Side-chain changes in a minibinder against a putative acyl-CoA N-acyltransferase

A loop phenylalanine is the most distinctive residue of this site on the target, a putative acyl-CoA N-acyltransferase from Gammaproteobacteria. The rest of the site mixes hydrophobic and acidic side chains across loops and helices. All structures and outcomes here are computed, with a model judging predicted interfaces, and none is measured.

Target sequence: MIKLTRIASTSIPIDLLLEADPDTSAIEQYLHQAHCFAVTENDTVLAACVCKPTSETECELMNIGVWPSQQGRKLGSQLLNFTIEELKKEGFKKVSLGTGTFGHQLTFYQRAGFRVIRVERDYFLEHYPEPIFENGIQHKDRLWLELDLEN

Starting 69-residue minibinder: SYPMDLSQFREMLRFLAVNPDADAFADFVDAEAGDDISPEERAERRARIRRQAQRILALQRRMEEEAQQ

Modelled complex:
């Protein structure tokens, strides 16, 4: 039986976060004082989401990861929806995140109601030590997305 | 220069979970590469892959230590 729950940041397997984001130095920093949520099954973390407050009313979604072996179970969508509802309960009015300009991650967030606000040109060139490729295409620009929690 | 392919990065995570040895992973990737590149380029790529693996292993150790407190 799967459960959606808050968890301590120290309970998240670090490899799960690395699956979604190869930025090792950033992961350590955003786990500090984060709101963390998980999908668990028999006390095993199957998916995790890390959110960091940026103000009294705003939160940034820093990472959401699902083990590859858990594909086809819609755990990412369930976790994202749970996370959004928990952040509403905490009084946050907006959730923001950055993602690449292509790939399934963009449509994943758009289905949950996130909207593109701006483009940060060359973000991946400037903030990662090496070029990052996915499906033969280099990530260069980052999209900044926001979700209004008050609607 | 040698780009980071996200699929190769994820393969590294799976490899290191079973065999936490950065040199072993760098050798594994180097042995599978059939590229026709210069020896200098090959050595630079191996060194970069090894450093990346070392960073992962160091992070894993730090997080394990925090979890034990």
């Amino acid at each position: 039986m799967i459960k959606l729950t808050r968890i301590a940041s120290t309970s998240i397997p670090i490899d799960l976060l690395l699956e979604a984001d190869p930025d090792t130095s950033a992961i350590e920093q955003y786990l500090h004082q984060a709101h963390c949520f998980a999908v668990t099954e028999n006390d095993t973390v199957l998916a995790a989401c890390v959110c960091k407050p940026t103000s009294e009313t705003e939160c940034e979604l820093m990472n959401i990861g699902v083990w590859p072996s858990q594909q086809g179970r819609k755990l990412g969508s369930q976790l994202l929806n749970f996370t959004i509802e928990e952040l509403k309960k905490e009084g946050f009015k907006k959730v923001s995140l950055g993602t690449g300009t292509f790939g399934h991650q963009l449509t994943f967030y758009q289905r949950a109601g996130f909207r593109v606000i701006r483009v940060e040109r060359d973000y991946f060139l400037e903030h990662y030590p090496e070029p990052i490729f996915e499906n033969g295409i280099q990530h260069k620009d980052r999209l900044w997305l926001e979700l209004d929690l008050e609607n | 220069s040698y780009p980071m392919d996200l699929s190769q990065f994820r393969e590294m995570l799976r490899f290191l979970a079973v065999n936490p040895d950065a040199d072993a992973f760098a050798d594994f990737v180097d042995a599978e590469a059939g590229d026709d590149i210069s020896p200098e380029e090959r050595a630079e790529r191996r060194a970069r892959i090894r450093r990346q693996a070392q960073r992962i292993l160091a992070l894993q150790r730090r997080m394990e230590e925090e979890a034990q407190q």

Each variant is made from the current lead, initially the starting design, and compared with it.

What does Pro3His do in the binder's opening loop, where proline rests against target Pro131 and Phe133? By the model, this variant is far more likely to bind, and it becomes the current lead. His3 keeps the Phe133 contact and binder Asp5 joins it there, while binder Arg48 eases off target Glu130. Removing the rigid proline may let the loop settle better.

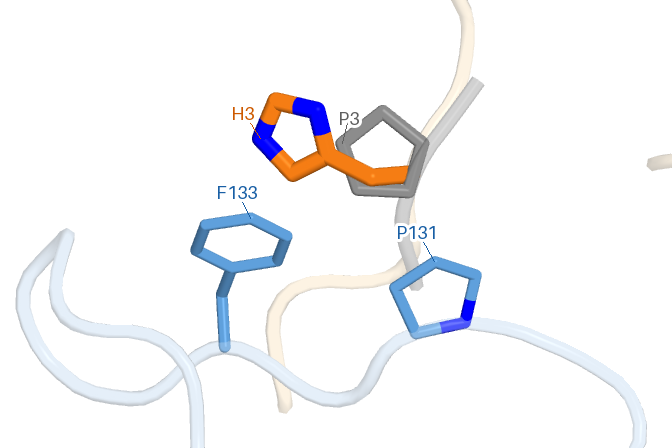
Pro3His beside target Pro131 and Phe133, with the old side chain gray, the new one orange and target residues blue. The close-ups each come from a single predicted structure, whose polar contacts are dashed; the discussion ignores those that don't recur across predictions.

What follows from Phe9Met+Leu13Arg in the binder's first helix, where Phe9 touches target Leu18 and Pro22, and Leu13 touches Leu18 and Glu19? Binding is predicted to be far less likely. The binder cannot be placed reliably, perhaps because its hydrophobic cover over Leu18 is disrupted, though neither change can be blamed alone.

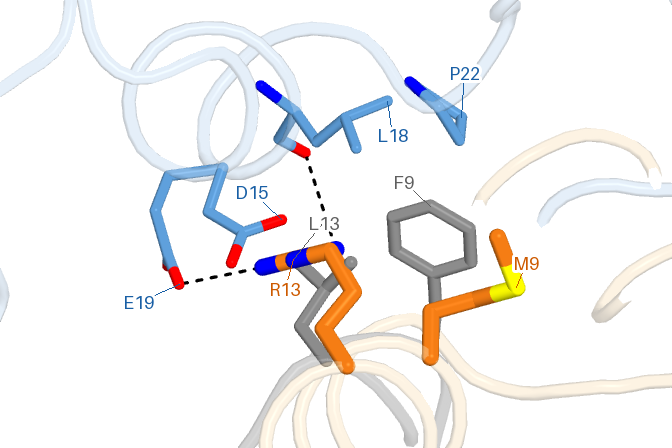
Phe9Met+Leu13Arg with target Asp15, Leu18, Glu19 and Pro22.

Arg48, in the binder's third helix, only grazes target Glu130, so how does Arg48Trp fare? The model rates it much less likely to bind and finds no dependable arrangement for the complex. Tryptophan may be too bulky here, but no contacts are available to confirm that.

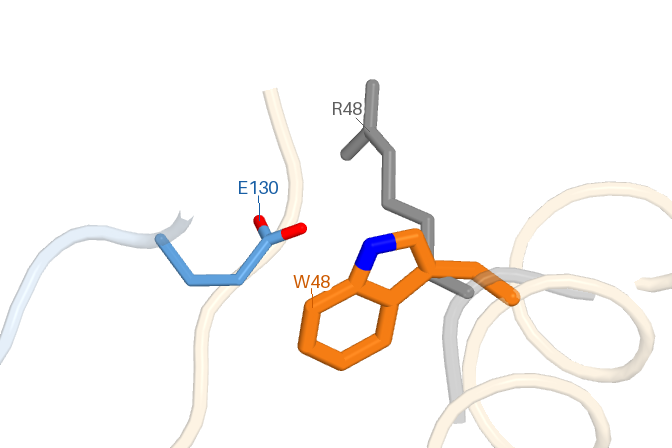
Arg48Trp near target Glu130.

Binder Arg10, in the first helix, forms a salt bridge with target Glu19 and a hydrogen bond to its backbone. What happens with Arg10Pro? The computed likelihood of binding falls sharply, and no trustworthy pose emerges. Proline can make neither interaction and also tends to break helices.

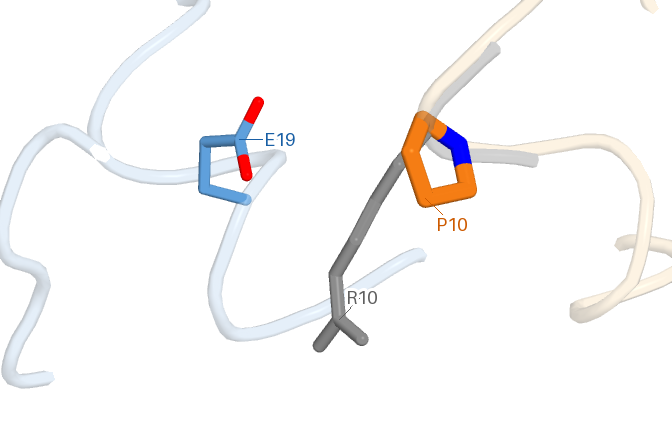
Arg10Pro near target Glu19, with the variant laid onto the current lead's pose.

How does Arg10Met fare at the same position opposite Glu19? It too is far less likely to bind, by the model, and its placement is uncertain. Methionine suits a helix, so the result points to the loss of arginine's charge and hydrogen bonding.

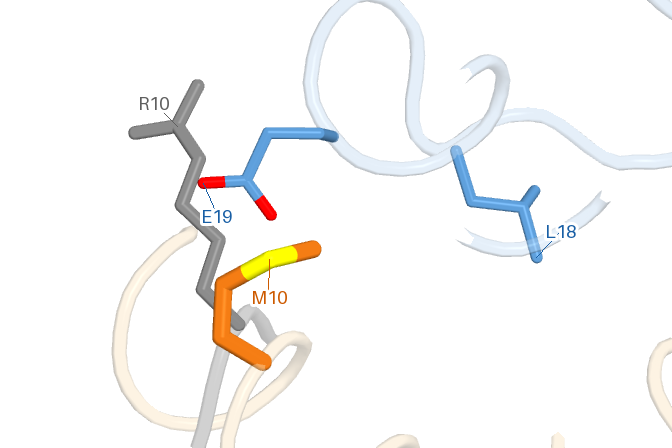
Arg10Met with target Leu18 and Glu19.

One turn along, binder Arg14 also forms a salt bridge with target Glu19. What is the effect of Arg14Ile? Predicted binding becomes much less likely. Isoleucine makes no lasting contact with the target, suggesting that this second positive charge near Glu19 matters.

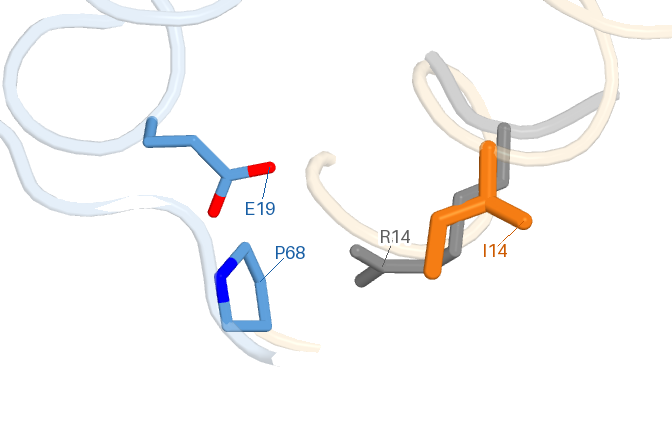
Arg14Ile with target Glu19 and Pro68.

What does His3Phe do where the binder's histidine lies against target Phe133? The model finds this variant less likely to bind. Phe3 still touches Phe133, but binder Asp5 no longer does, so the larger, nonpolar ring may shift the surrounding loop.

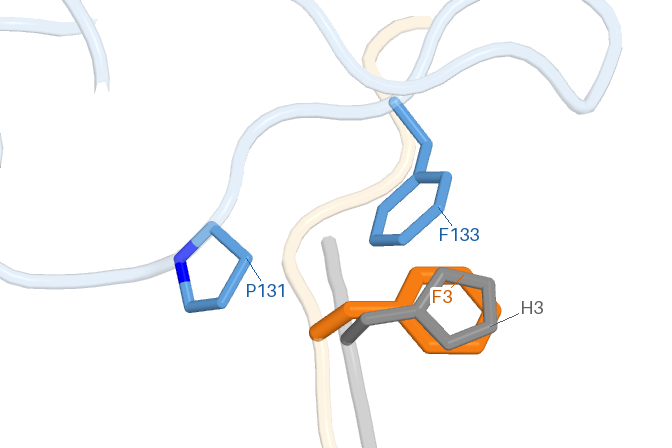
His3Phe beside target Pro131 and Phe133.

What about Arg10Ile+Ile56Met, which replaces the arginine paired with target Glu19 and a third-helix isoleucine touching target Leu18? The pair is computed to be far less likely to bind, with no reliable docking arrangement. Losing Arg10 could be enough, given the other variants there, and the effect of Met56 remains unknown.

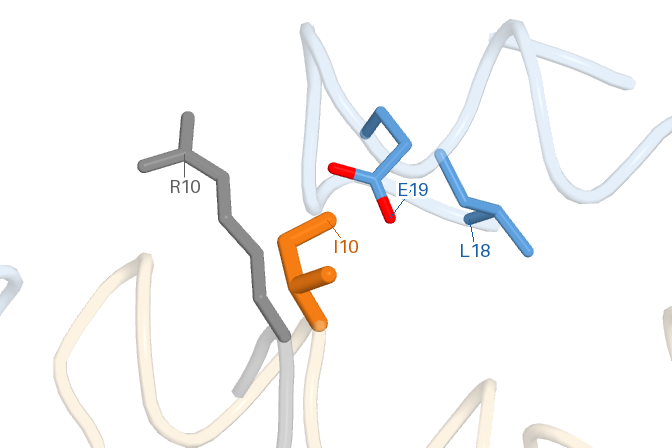
Arg10Ile near target Leu18 and Glu19, with the variant laid onto the current lead's pose.

Gln60, in the binder's third helix, touches target Ile14 and hydrogen-bonds to Asp15. How does Gln60Arg compare? It is more likely to bind, by the model, and is carried forward. Arg60 forms a salt bridge with Asp15, and binder Met4 gains contact with target Pro22. A positive partner probably suits the aspartate better than a neutral amide does.

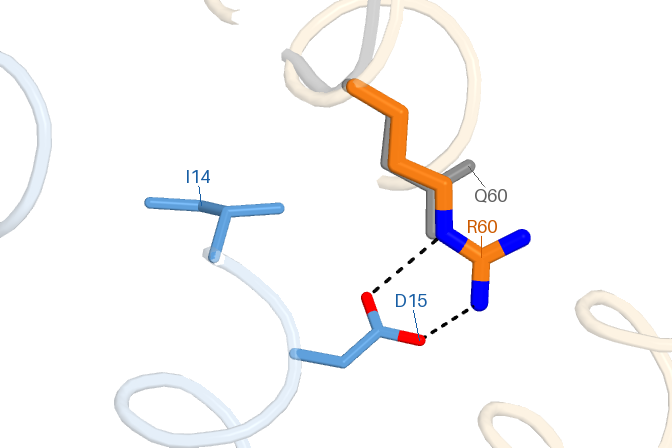
Gln60Arg with target Ile14 and Asp15.

What comes of Arg48Phe+Ile56Val, where the arginine skims target Glu130 and the isoleucine meets target Leu18? The modelled chance of binding rises, making this the current lead. Phe48 lies against Glu130 and Val56 keeps the Leu18 contact. Binder Asp5 gains contact with target Glu134 and a hydrogen bond to the Asn135 backbone, while binder Met4 loses its Pro22 contact and its backbone hydrogen bond with Phe133. The binder may sit better against the target loop, but neither change can take sole credit.

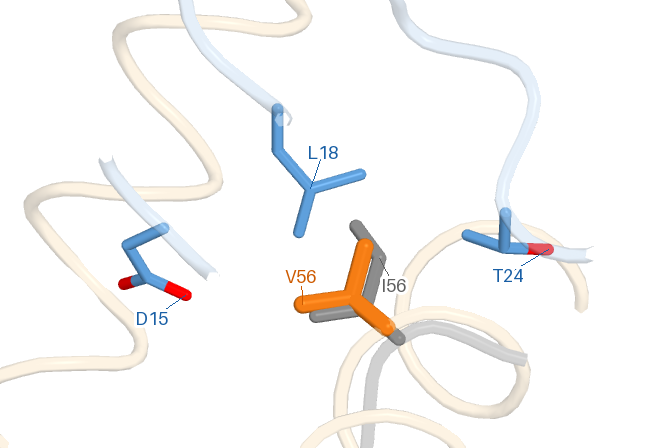
Ile56Val with target Asp15, Leu18 and Thr24.

Met63, late in the binder's third helix, rests on target Ile14, so what does Met63Lys do? Binding is less likely in the model. Lys63 still reaches Ile14, but binder Arg60 loses the contact it has with Ile14 in the current lead. The added positive charge may push that arginine aside.

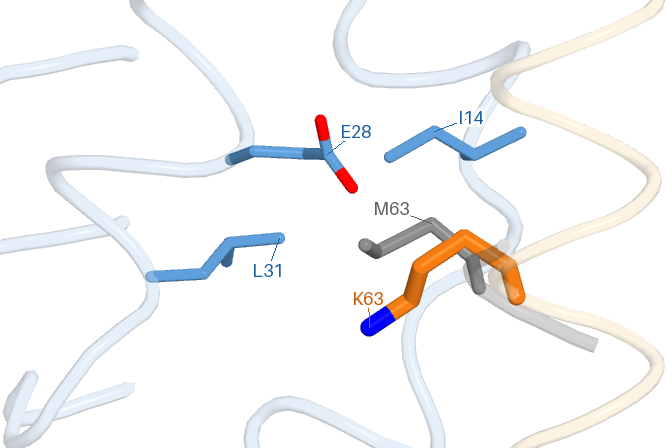
Met63Lys with target Ile14, Glu28 and Leu31.

How does Phe9Val fare, replacing the binder ring that spans target Leu18 and Pro22? The model judges it far less likely to bind. Val9 keeps Pro22 but misses Leu18, probably because it is too short. New contacts from binder Arg10 to target Glu19 and binder Met63 to target Leu31 do not compensate.

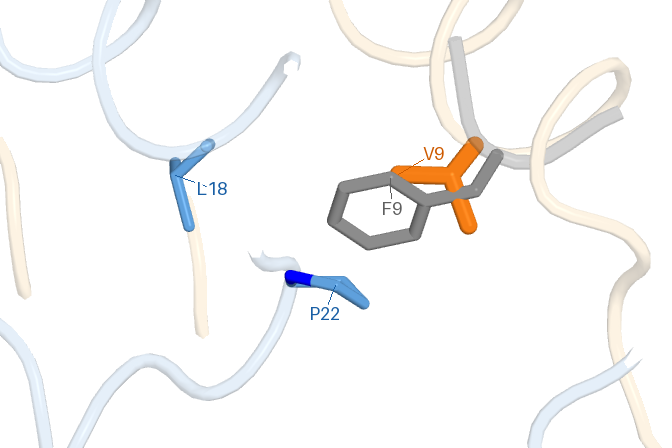
Phe9Val beside target Leu18 and Pro22.

What results from His3Ile+Phe9Tyr, with the histidine on target Phe133 and the phenylalanine on target Leu18 and Pro22? This combination is predicted to be less likely to bind. Ile3 touches Pro131 and Phe133, while Tyr9 touches Pro22 and hydrogen-bonds to the Leu18 backbone. Binder Leu59 gains target Ile27, but binder Leu6 loses Pro22. Accommodating the hydroxyl may disturb nearby packing, although the two changes are not separated.

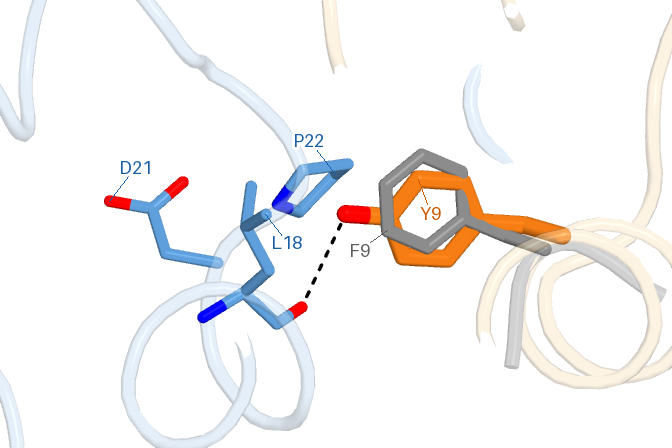
Phe9Tyr with target Leu18, Asp21 and Pro22.

Leu6, in the binder's first helix, nestles among target Pro22, Ile132 and Glu134 and shares a backbone hydrogen bond with Phe133. What does Leu6Pro do? It makes binding far less likely, by the model. Pro6 only brushes Phe133 and Glu134, and binder Asp5 loses its hold on Phe133, Glu134 and Asn135, although binder Met63 gains target Leu31. Proline lacks both leucine's reach and a backbone amide hydrogen, which probably loosens the pairing with the loop.

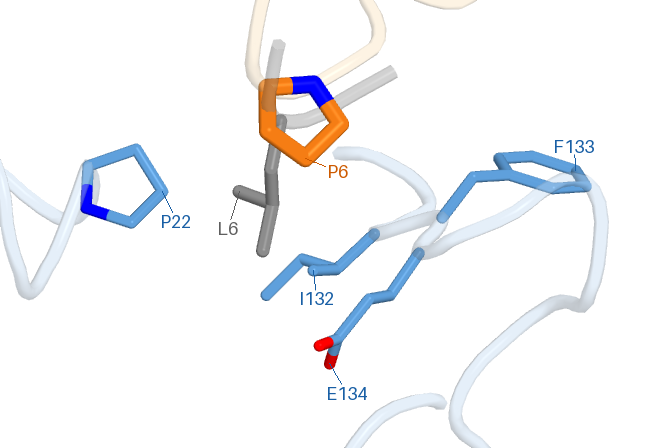
Leu6Pro with target Pro22, Ile132, Phe133 and Glu134.

How does Met63Arg compare at the binder methionine that touches target Ile14? The predicted likelihood of binding is about the same, and the current lead keeps methionine. Arg63 retains Ile14 and hydrogen-bonds to the backbones of target Ser9 and Ile12. As with lysine, binder Arg60 loses Ile14, but here the new bonds may offset the cost.

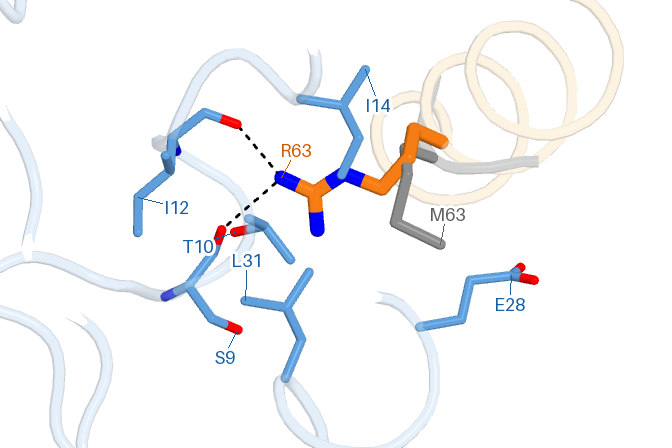
Met63Arg with target Ser9, Thr10, Ile12, Ile14, Glu28 and Leu31.

Asp5, in the binder's opening loop, touches target Phe133 and Glu134 and hydrogen-bonds to the backbones of Asn135 and Gly136. What follows from Asp5Lys? The model makes this variant much less likely to bind. Lys5 finds no stable target contact, plausibly because it cannot accept hydrogen bonds from backbone amides as aspartate can.

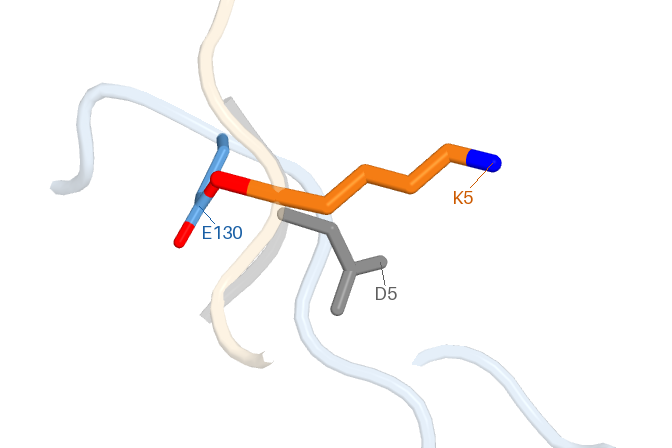
Asp5Lys with target Glu130, with the old binder laid onto the new pose.

The best design overall carries Pro3His+Arg48Phe+Ile56Val+Gln60Arg. By the model it is far more likely to bind than the start, and its interface is predicted with confidence.

Final sequence: SYHMDLSQFREMLRFLAVNPDADAFADFVDAEAGDDISPEERAERRAFIRRQAQRVLALRRRMEEEAQQ

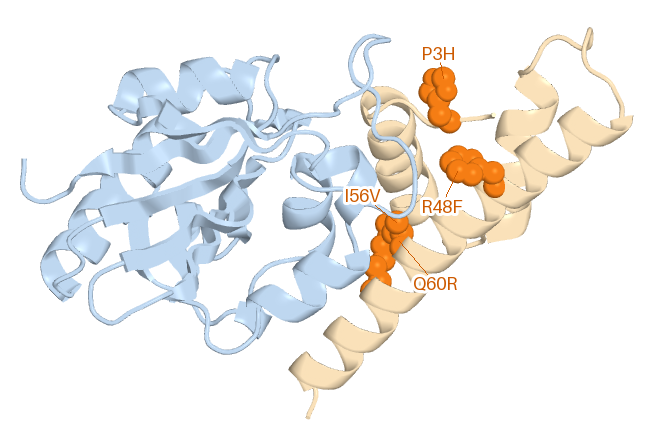
The final complex, with the target pale blue, the binder pale orange and side chains that differ from the start as orange spheres.

Along the target loop from Pro131 to Gly136, the predictions favor a binder with histidine at position 3, aspartate at 5 to hydrogen-bond with the backbone, and leucine at 6 to supply both packing and a backbone bond. Over target Leu18 and Pro22 they favor hydrophobic cover, with phenylalanine at 9 supported by binder Leu13, Val56 and Leu59. Val56 and Phe48, the latter against target Glu130, are favored as a pair.

The target's acidic residues are best met, in these predictions, by arginines: binder positions 10 and 14 for Glu19, and 60 for Asp15. Binder Arg55 and Arg62 also pair with target Glu130 and Glu28, though no variant tests them. At binder position 63, methionine and arginine serve about equally against target Ile14.

The predictions favor avoiding proline at binder positions 3, 6 and 10, phenylalanine at 3, lysine at 5 or 63, a short side chain at 9, tryptophan at 48, and nonpolar replacements for the arginines facing target Glu19.